Fitting a minibinder to a bacterial peroxiredoxin

The target is a bacterial glutathione-dependent peroxiredoxin: MTIVAGQNMPSANFQIKSDEGINAFSTDDYFKDCRVVMFAVPGAFTPTCSARHMPSYLEHADALKQAGIDKIACLSINDAHVMHAWGETNQADGIIDMIADMDGSFSRALGIEVNMGAILGKRATRCAMIVDNGLVTHVLMEEPGEFVVSSAENVLATLNA

The starting design is a minibinder of 91 residues: MSKHEARLAQMRAQAREALEEGDYKGFAAQVEIVAMYAVAHGLDGSAFDIPREELEKNRDGLSEEFVKKAREAIEMHQEDFAIAREELARQ

Predicted complex (target, then binder):
Amino acid sequence: MTIVAGQNMPSANFQIKSDEGINAFSTDDYFKDCRVVMFAVPGAFTPTCSARHMPSYLEHADALKQAGIDKIACLSINDAHVMHAWGETNQADGIIDMIADMDGSFSRALGIEVNMGAILGKRATRCAMIVDNGLVTHVLMEEPGEFVVSSAENVLATLNA
Amino acid sequence: MSKHEARLAQMRAQAREALEEGDYKGFAAQVEIVAMYAVAHGLDGSAFDIPREELEKNRDGLSEEFVKKAREAIEMHQEDFAIAREELARQ
């Protein structure tokens, strides 16, 4: 079942790599006492993710913070080394938390895992969500192959509505 | 042919099936798969000839609006592909 607004963030674990090592987080700890925009992508270093999705959040990070967002997170079914490298390549350190969902369990708990066949395997569906102290208040789900609703611009519009 | 021959043939078949069914979302999803595959395997932009050729072959059964959107999807993903290739080259 795909996550919908009004539900709490499911119990799951994920990793974030920094220069000092790989740290594990639970959803209970990560989302507690803060407002998070989390966007999910089919993969680090992939076309639309690199060309459009992550750049929109980098460009609008300050505006999101001014609108009350405490953390900006990128979720992908990749290992922590790949997510960290992708964040560094795009100068996202200190701006976007690069969440590695290496075994796909967080994406499955969210109901956003999609099978992209033997060629690409299991991936997260492109989307964005706004989470307030663990409560999912908005889910902005993309149709396959599109980038329309999950951009930072649309998240800002949603926050200001 | 290359090690990618069977995979490219599969991608062509999937694009064709979506177009024959008038399934825009299935076609757009397949164009993204072509882009991701091409980046992953260092293919050049000719990989996008696959969805382009299938679209032109099947255009008579599709609305003008569908064909316009499908062409735009191919262009978007090809542009994004080129950017992702440049990103990897900076590694």
């Amino acid at each position: 079942m795909t996550i919908v607004a009004g539900q709490n963030m499911p119990s799951a674990n994920f990793q974030i790599k920094s220069d000092e090592g790989i740290n594990a987080f639970s959803t209970d700890d990560y989302f507690k006492d803060c407002r998070v925009v989390m966007f999910a992508v089919p993969g680090a270093f992939t076309p639309t993710c690199s060309a459009r999705h992550m750049p929109s959040y980098l460009e609008h990070a300050d505006a999101l913070k001014q609108a009350g967002i405490d953390k900006i997170a990128c979720l992908s079914i990749n290992d922590a080394h790949v997510m960290h490298a992708w964040g560094e390549t795009n100068q996202a350190d200190g701006i976007i938390d690069m969440i590695a969902d290496m075994d796909g369990s967080f994406s499955r708990a969210l109901g956003i895992e999609v099978n992209m066949g033997a060629i690409l395997g299991k991936r997260a569906t492109r989307c964005a969500m706004i989470v307030d102290n663990g409560l999912v208040t908005h889910v902005l789900m993309e149709e396959p192959g599109e980038f329309v609703v999950s951009s930072a611009e649309n998240v800002l519009a949603t926050l200001n509505a | 042919m290359s090690k990618h021959e069977a995979r490219l043939a599969q991608m062509r078949a999937q694009a064709r099936e979506a177009l024959e069914e008038g399934d825009y979302k299935g076609f757009a999803a397949q164009v993204e798969i072509v882009a991701m595959y091409a980046v992953a395997h260092g293919l050049d932009g000719s990989a996008f000839d696959i969805p382009r050729e299938e679209l032109e072959k099947n255009r008579d059964g599709l609305s003008e609006e569908f064909v316009k959107k499908a062409r735009e999807a191919i262009e978007m993903h090809q542009e994004d592909f080129a950017i992702a290739r440049e990103e990897l080259a900076r590694q």

The binder meets the target mainly through its second and fourth helices. On the target, F45, T46 and P47 form a largely nonpolar ridge that leads into a helix carrying T48, S50, A51 and R52. Nearby lie a hydrophobic patch made of M116, I119 and L120, the positive charge of R126, and an acidic loop running from E143 to E146.

All structures and binding outcomes here come from computed models of the complex, not from measurements. Each variant is built on the best design so far, called the baseline, and compared with it.

The first variant combines I33Q and H77K. Binder I33, in helix 2, rests against target M116 and L120, while H77, in helix 4, lies against target G145 and hydrogen-bonds to its backbone. Is the predicted effect on affinity enhancing, neutral or detrimental?

Result: Neutral, so the starting design remains the baseline. Q33 only grazes target M116. K77 keeps the backbone bond and adds one to target T48, and binder M36 picks up target P47. The added contacts may offset the lost packing.

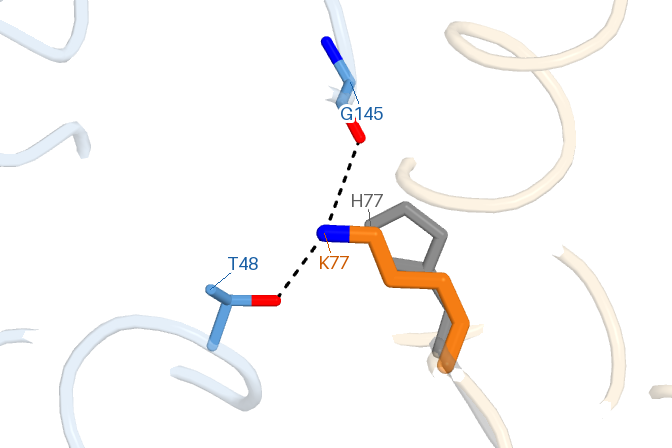
H77K beside target T48 and G145, with the old side chain in gray, the new one in orange and the target's residues in blue. The close-ups each come from a single predicted structure, whose polar contacts are dashed; the text counts only contacts that most of the models share.

M36L changes a helix 2 methionine that nestles among target P42, T46, M116 and L120. Does this replacement raise, lower or preserve predicted binding?

Result: It lowers it, and M36 stays. The variant cannot be placed reliably on the target, so its contacts are unknown. Leucine is also hydrophobic, but it is shorter and branched, and may lack the reach to span the ridge and the patch.

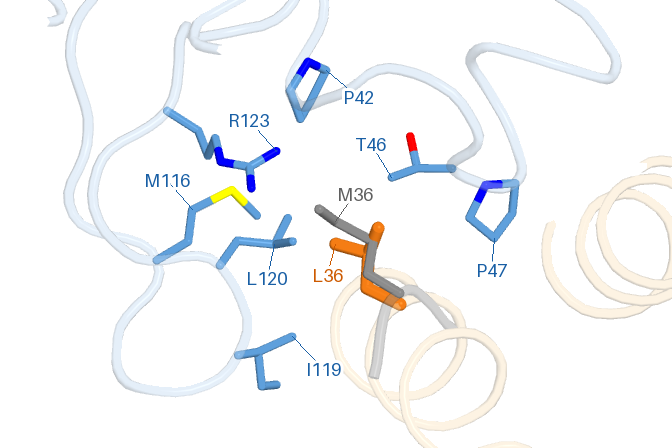
M36L among target residues including P42, T46, M116 and L120.

E32N and E87D shorten two binder glutamates. E32, in helix 2, forms a salt bridge with target R126 and a hydrogen bond to the backbone of G145. E87, in helix 4, lies against target F45 and T89 and hydrogen-bonds to S50 and N90. In your view, is this a gain or a loss for binding?

Result: A large predicted loss, and neither replacement is kept. The model gives no trustworthy arrangement of the complex. N32 lacks the charge for a salt bridge and D87 may fall short of its partners, but their shares of the loss cannot be separated.

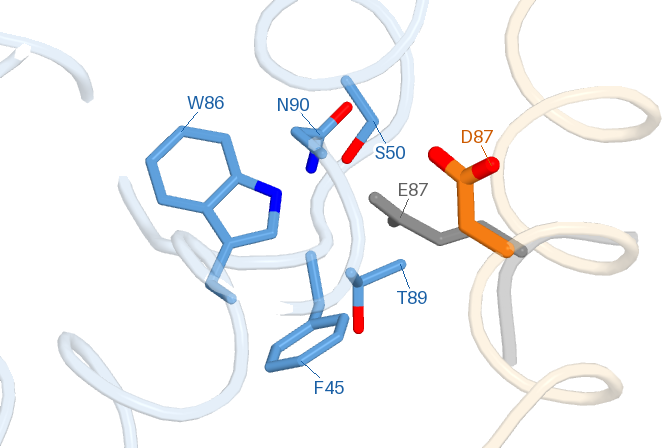
E87D with target F45, S50, W86, T89 and N90.

Now E87D is paired with Q10N. Binder Q10, in helix 1, only brushes target I119, while E87 reaches target F45, S50, T89 and N90 as before. Where does this variant land relative to the baseline?

Result: Below it in predicted binding, with an uncertain placement, so it is dropped. Since Q10 contributes so little contact, the shorter side chain at 87 is a plausible cause, though neither replacement is tested alone.

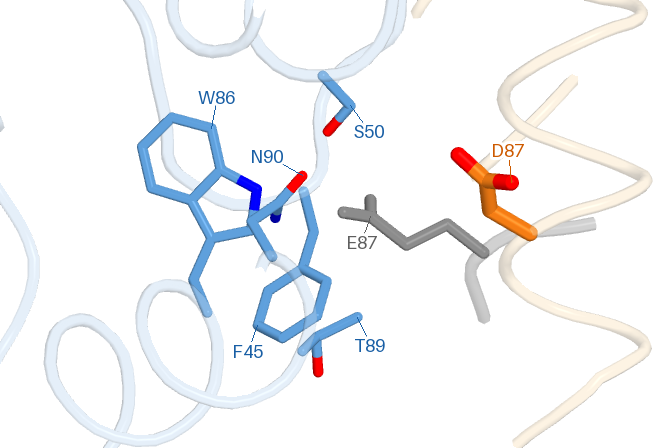
E87D near target F45, S50, T89 and N90.

Consider A28Y with R90L. Binder A28, in helix 2, sits just within reach of target P144 and G145, and R90, in helix 4, has no consistent contact with the target. Is the variant expected to enhance binding?

Result: No, it reduces predicted binding, and the baseline stands. No dependable model of the complex emerges. A tyrosine ring may be too bulky so close to the target's loop, although removing the charge at 90 could also matter.

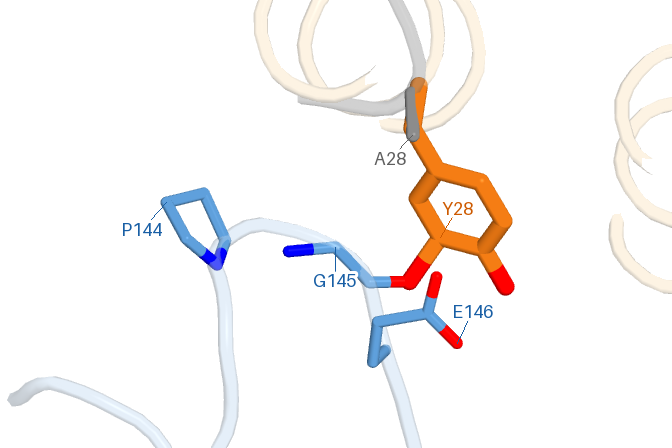
A28Y beside target P144, G145 and E146.

D80E lengthens an acidic side chain in helix 4 by one carbon. Binder D80 fits against target P47, T48, A51 and R52, with a hydrogen bond to T48 and a salt bridge to R52. Would you say the variant binds more tightly or more loosely than the baseline?

Result: More loosely, by prediction, so D80 stays. The new contacts cannot be read with confidence. Because the charge is unchanged, the likely lesson is geometric: aspartate seems to hold its carboxylate at a distance that suits both T48 and R52.

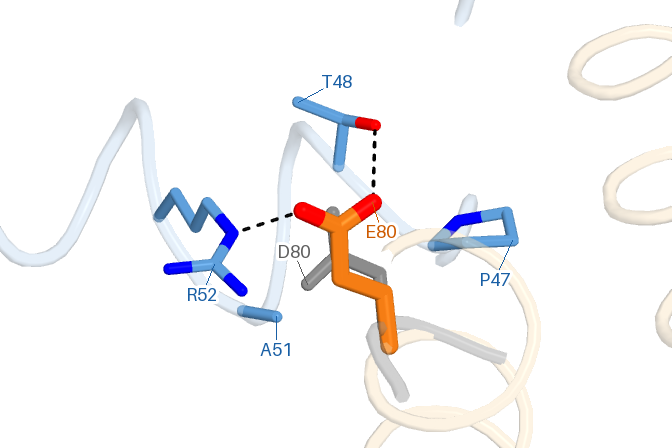
D80E with target P47, T48, A51 and R52.

M76T and D80P both fall in helix 4. Binder M76 leans on target R52, the arginine that D80 pairs with while also bonding to target T48. Would you class the effect on affinity as enhancing, neutral or detrimental?

Result: Strongly detrimental in the prediction, and the variant, which has no reliable placement, is set aside. Proline removes the carboxylate and tends to break a helix, while threonine offers R52 less surface than methionine does. Either or both could contribute.

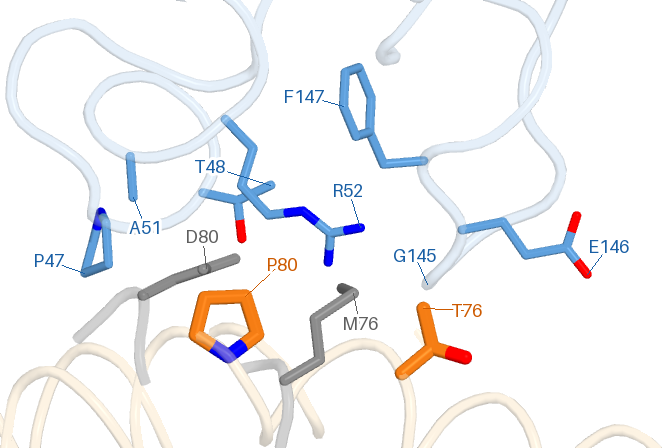
D80P and M76T with target residues including P47, T48, A51 and R52.

The next variant carries A35V and L88M. Binder A35, in helix 2, sits against target P47, and L88, in helix 4, against target F45. Does the pair raise, lower or preserve binding?

Result: It lowers computed binding and is not kept. The modelled complex is too uncertain to show why. Valine may crowd P47, and it favors helices less than alanine does, but methionine might also fit F45 less well.

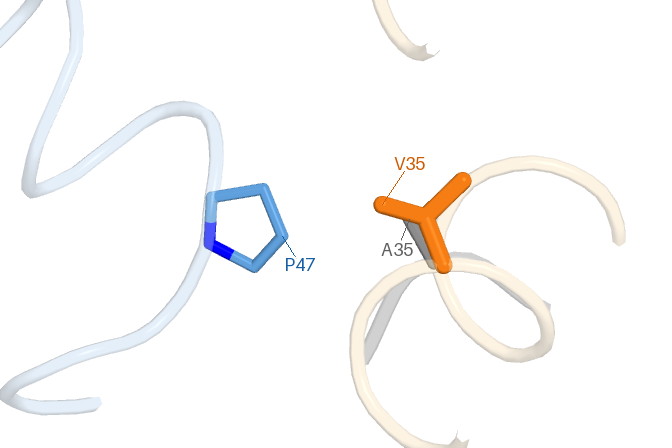
A35V next to target P47.

I33M and V39N both change helix 2. Binder I33 touches target M116 and L120, and V39 touches target P47. Would you call this variant a gain or a loss for binding?

Result: A predicted gain, and it becomes the baseline. M33 lies against target M116 and I119. N39 keeps the P47 contact and adds a hydrogen bond to the backbone of target F45. A flexible side chain plausibly suits the patch, and an amide can satisfy exposed backbone, but neither earns the credit alone. Meanwhile, binder E87 loses its hold on target S50, T89 and N90.

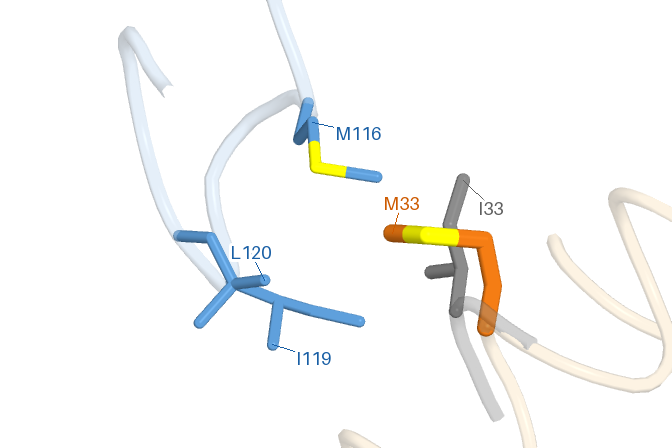
I33M with target M116, I119 and L120.

E32P and M33Q replace neighbors in helix 2. Binder E32 pairs with target R126 and rests on G145, while M33 covers target M116 and I119. Where does the variant land relative to the new baseline?

Result: Far below it in predicted binding, so E32 and M33 stay. No credible docking is found. Q33 was tolerated earlier alongside H77K, which casts suspicion on the proline: it removes the salt bridge and probably distorts the helix. The pairing leaves that unproven.

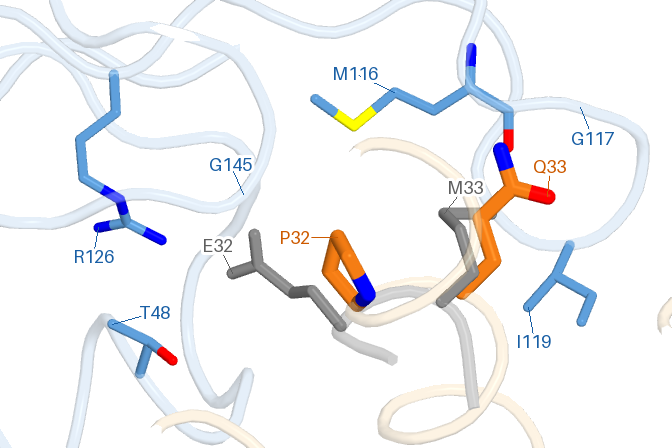
M33Q and E32P with target residues including M116, I119, R126 and G145.

A40R and A84F enlarge two binder alanines. A40, in helix 2, makes no lasting target contact, and A84, in helix 4, touches target P47. Does this variant enhance binding?

Result: Yes, it enhances predicted binding, and both replacements are carried forward. R40 hydrogen-bonds to the backbone of target I119, and F84 spreads across target F45, T46, P47 and S50. Binder M36 also gains contact with target R123, and binder F81 with target P47. Together, the larger side chains seem to fill space that the alanines left open.

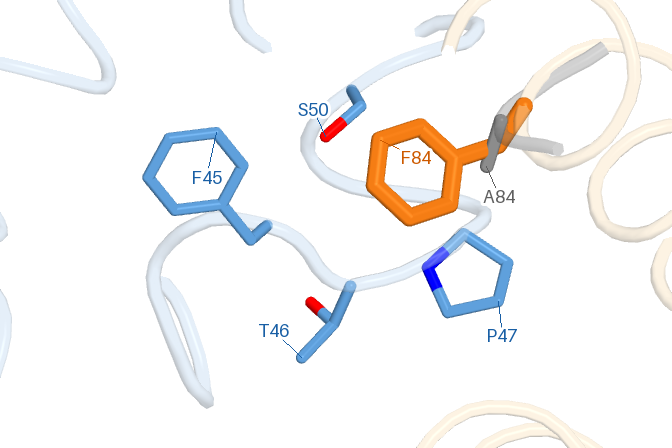
A84F with target F45, T46, P47 and S50.

A73K puts a lysine in helix 4, where the binder's alanine has no regular partner on the target. Would you expect tighter or looser binding than with the baseline?

Result: Tighter, as modelled, and K73 joins the baseline. It forms a salt bridge with target E146. This replacement is made alone, so the gain belongs to it, probably because a long, positive side chain reaches an acidic loop that alanine cannot.

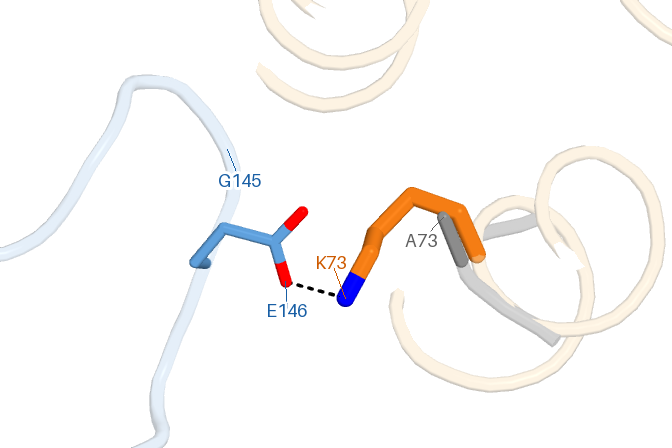
A73K beside target G145 and E146.

Take M11Y with E87M. Binder M11, in helix 1, skims target I119, and E87 by now has no steady hold on the target. Is the effect on affinity enhancing, neutral or detrimental?

Result: Neutral in the prediction, so the baseline is unchanged. Y11 still only skims I119, and M87 lightly touches target S50 and N90. Elsewhere, binder M36 trades target R123 for T46, binder R40 settles against target I119, and binder M33 loses target L120. Both replacements may be too peripheral to matter much.

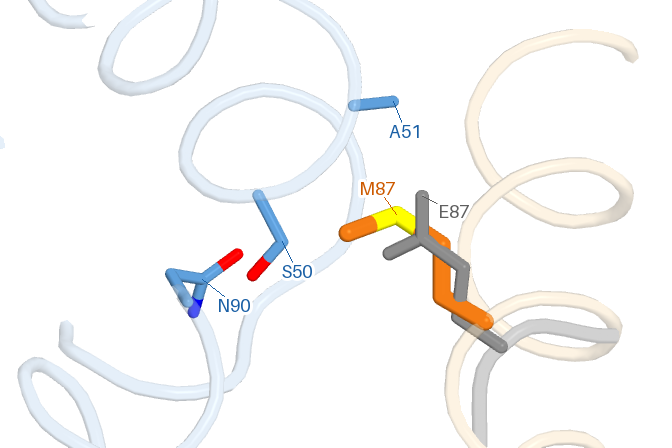
E87M near target S50, A51 and N90.

Another variant joins E87M to A28S. Binder A28 has only glancing contact with target P144, G145 and E146, and E87 remains disengaged. Does this pair raise, lower or preserve binding?

Result: It raises predicted binding, and both enter the baseline. S28 hydrogen-bonds to the backbone of target P144, while M87 again just brushes S50 and N90. Binder M36 trades target R123 for T46, M33 loses target L120, and E32 loses its bond to the target's G145 backbone. Since E87M brought no gain alongside M11Y, serine is the likelier contributor, though it is not tested alone. Its small hydroxyl may fit where a tyrosine ring would crowd the loop.

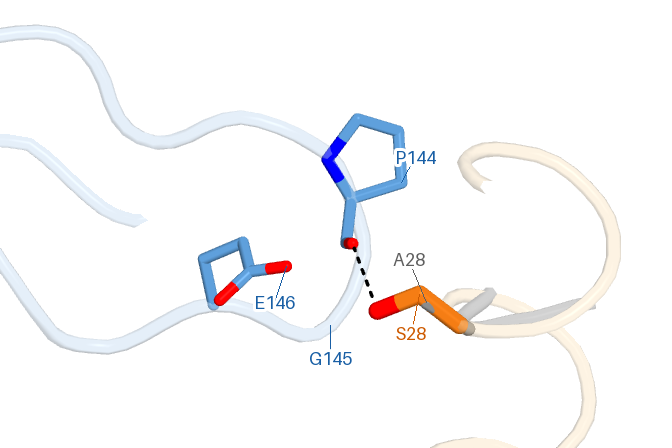
A28S beside target P144, G145 and E146.

M36Y and R40L sit a turn apart in helix 2. Binder M36 contacts target P42, T46 and L120, while R40 lies along target I119 and bonds to its backbone. Do you judge this a gain or a loss for binding?

Result: Seemingly neither; the prediction is a wash, and the baseline stays. Y36 keeps methionine's partners and adds target P47 and M116, whereas L40 loses the hydrogen bond and scarcely meets I119. Broader packing at 36 may balance the loss at 40.

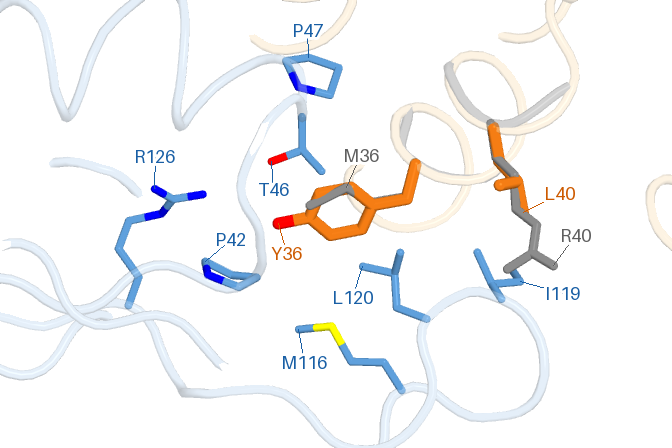
M36Y and R40L with target residues including P42, T46, P47, M116, I119 and L120.

The best design overall carries A28S, I33M, V39N, A40R, A73K, A84F and E87M. Its predicted binding is far better than that of the start, and its interface is modelled with confidence.

Its sequence is: MSKHEARLAQMRAQAREALEEGDYKGFSAQVEMVAMYANRHGLDGSAFDIPREELEKNRDGLSEEFVKKAREKIEMHQEDFAIFREMLARQ

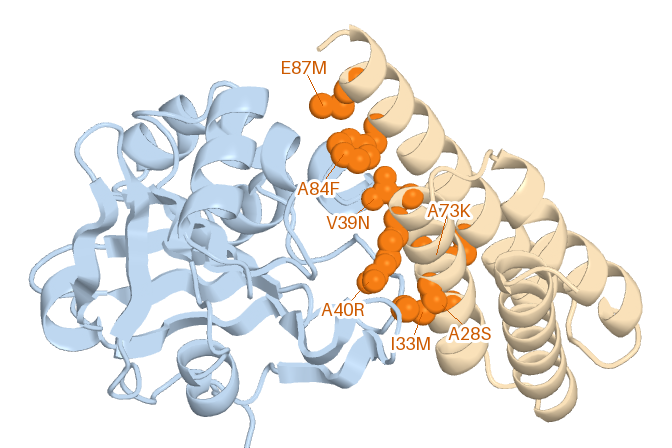
The whole final complex, with the target in pale blue, the binder in pale orange and the side chains that differ from the start as orange spheres.

The predictions favor a binder that covers this target's ridge and hydrophobic patch with ample nonpolar side chains: phenylalanine at 84 over target F45 to P47, methionine at 33 on target M116 and I119, and a long residue at 36 between the two surfaces. Around that core they favor hydrogen bonds to the target's backbone, from S28 to P144, N39 to F45 and R40 to I119. The replacements among these arrived in pairs, so their individual worth is inferred.

They also favor matched charges, with binder E32 facing target R126, E79 and D80 facing target R52, and K25 and K73 facing target E143 and E146. Position 87 appears to need no charge once its polar contacts are gone.

The clearest things to avoid are leucine at 36 and glutamate at 80, each of which lowers predicted binding by itself. Paired replacements also argue against proline in the contacting helices, loss of the acid at 32, a bulky ring at 28 and, more tentatively, valine at 35 and aspartate at 87.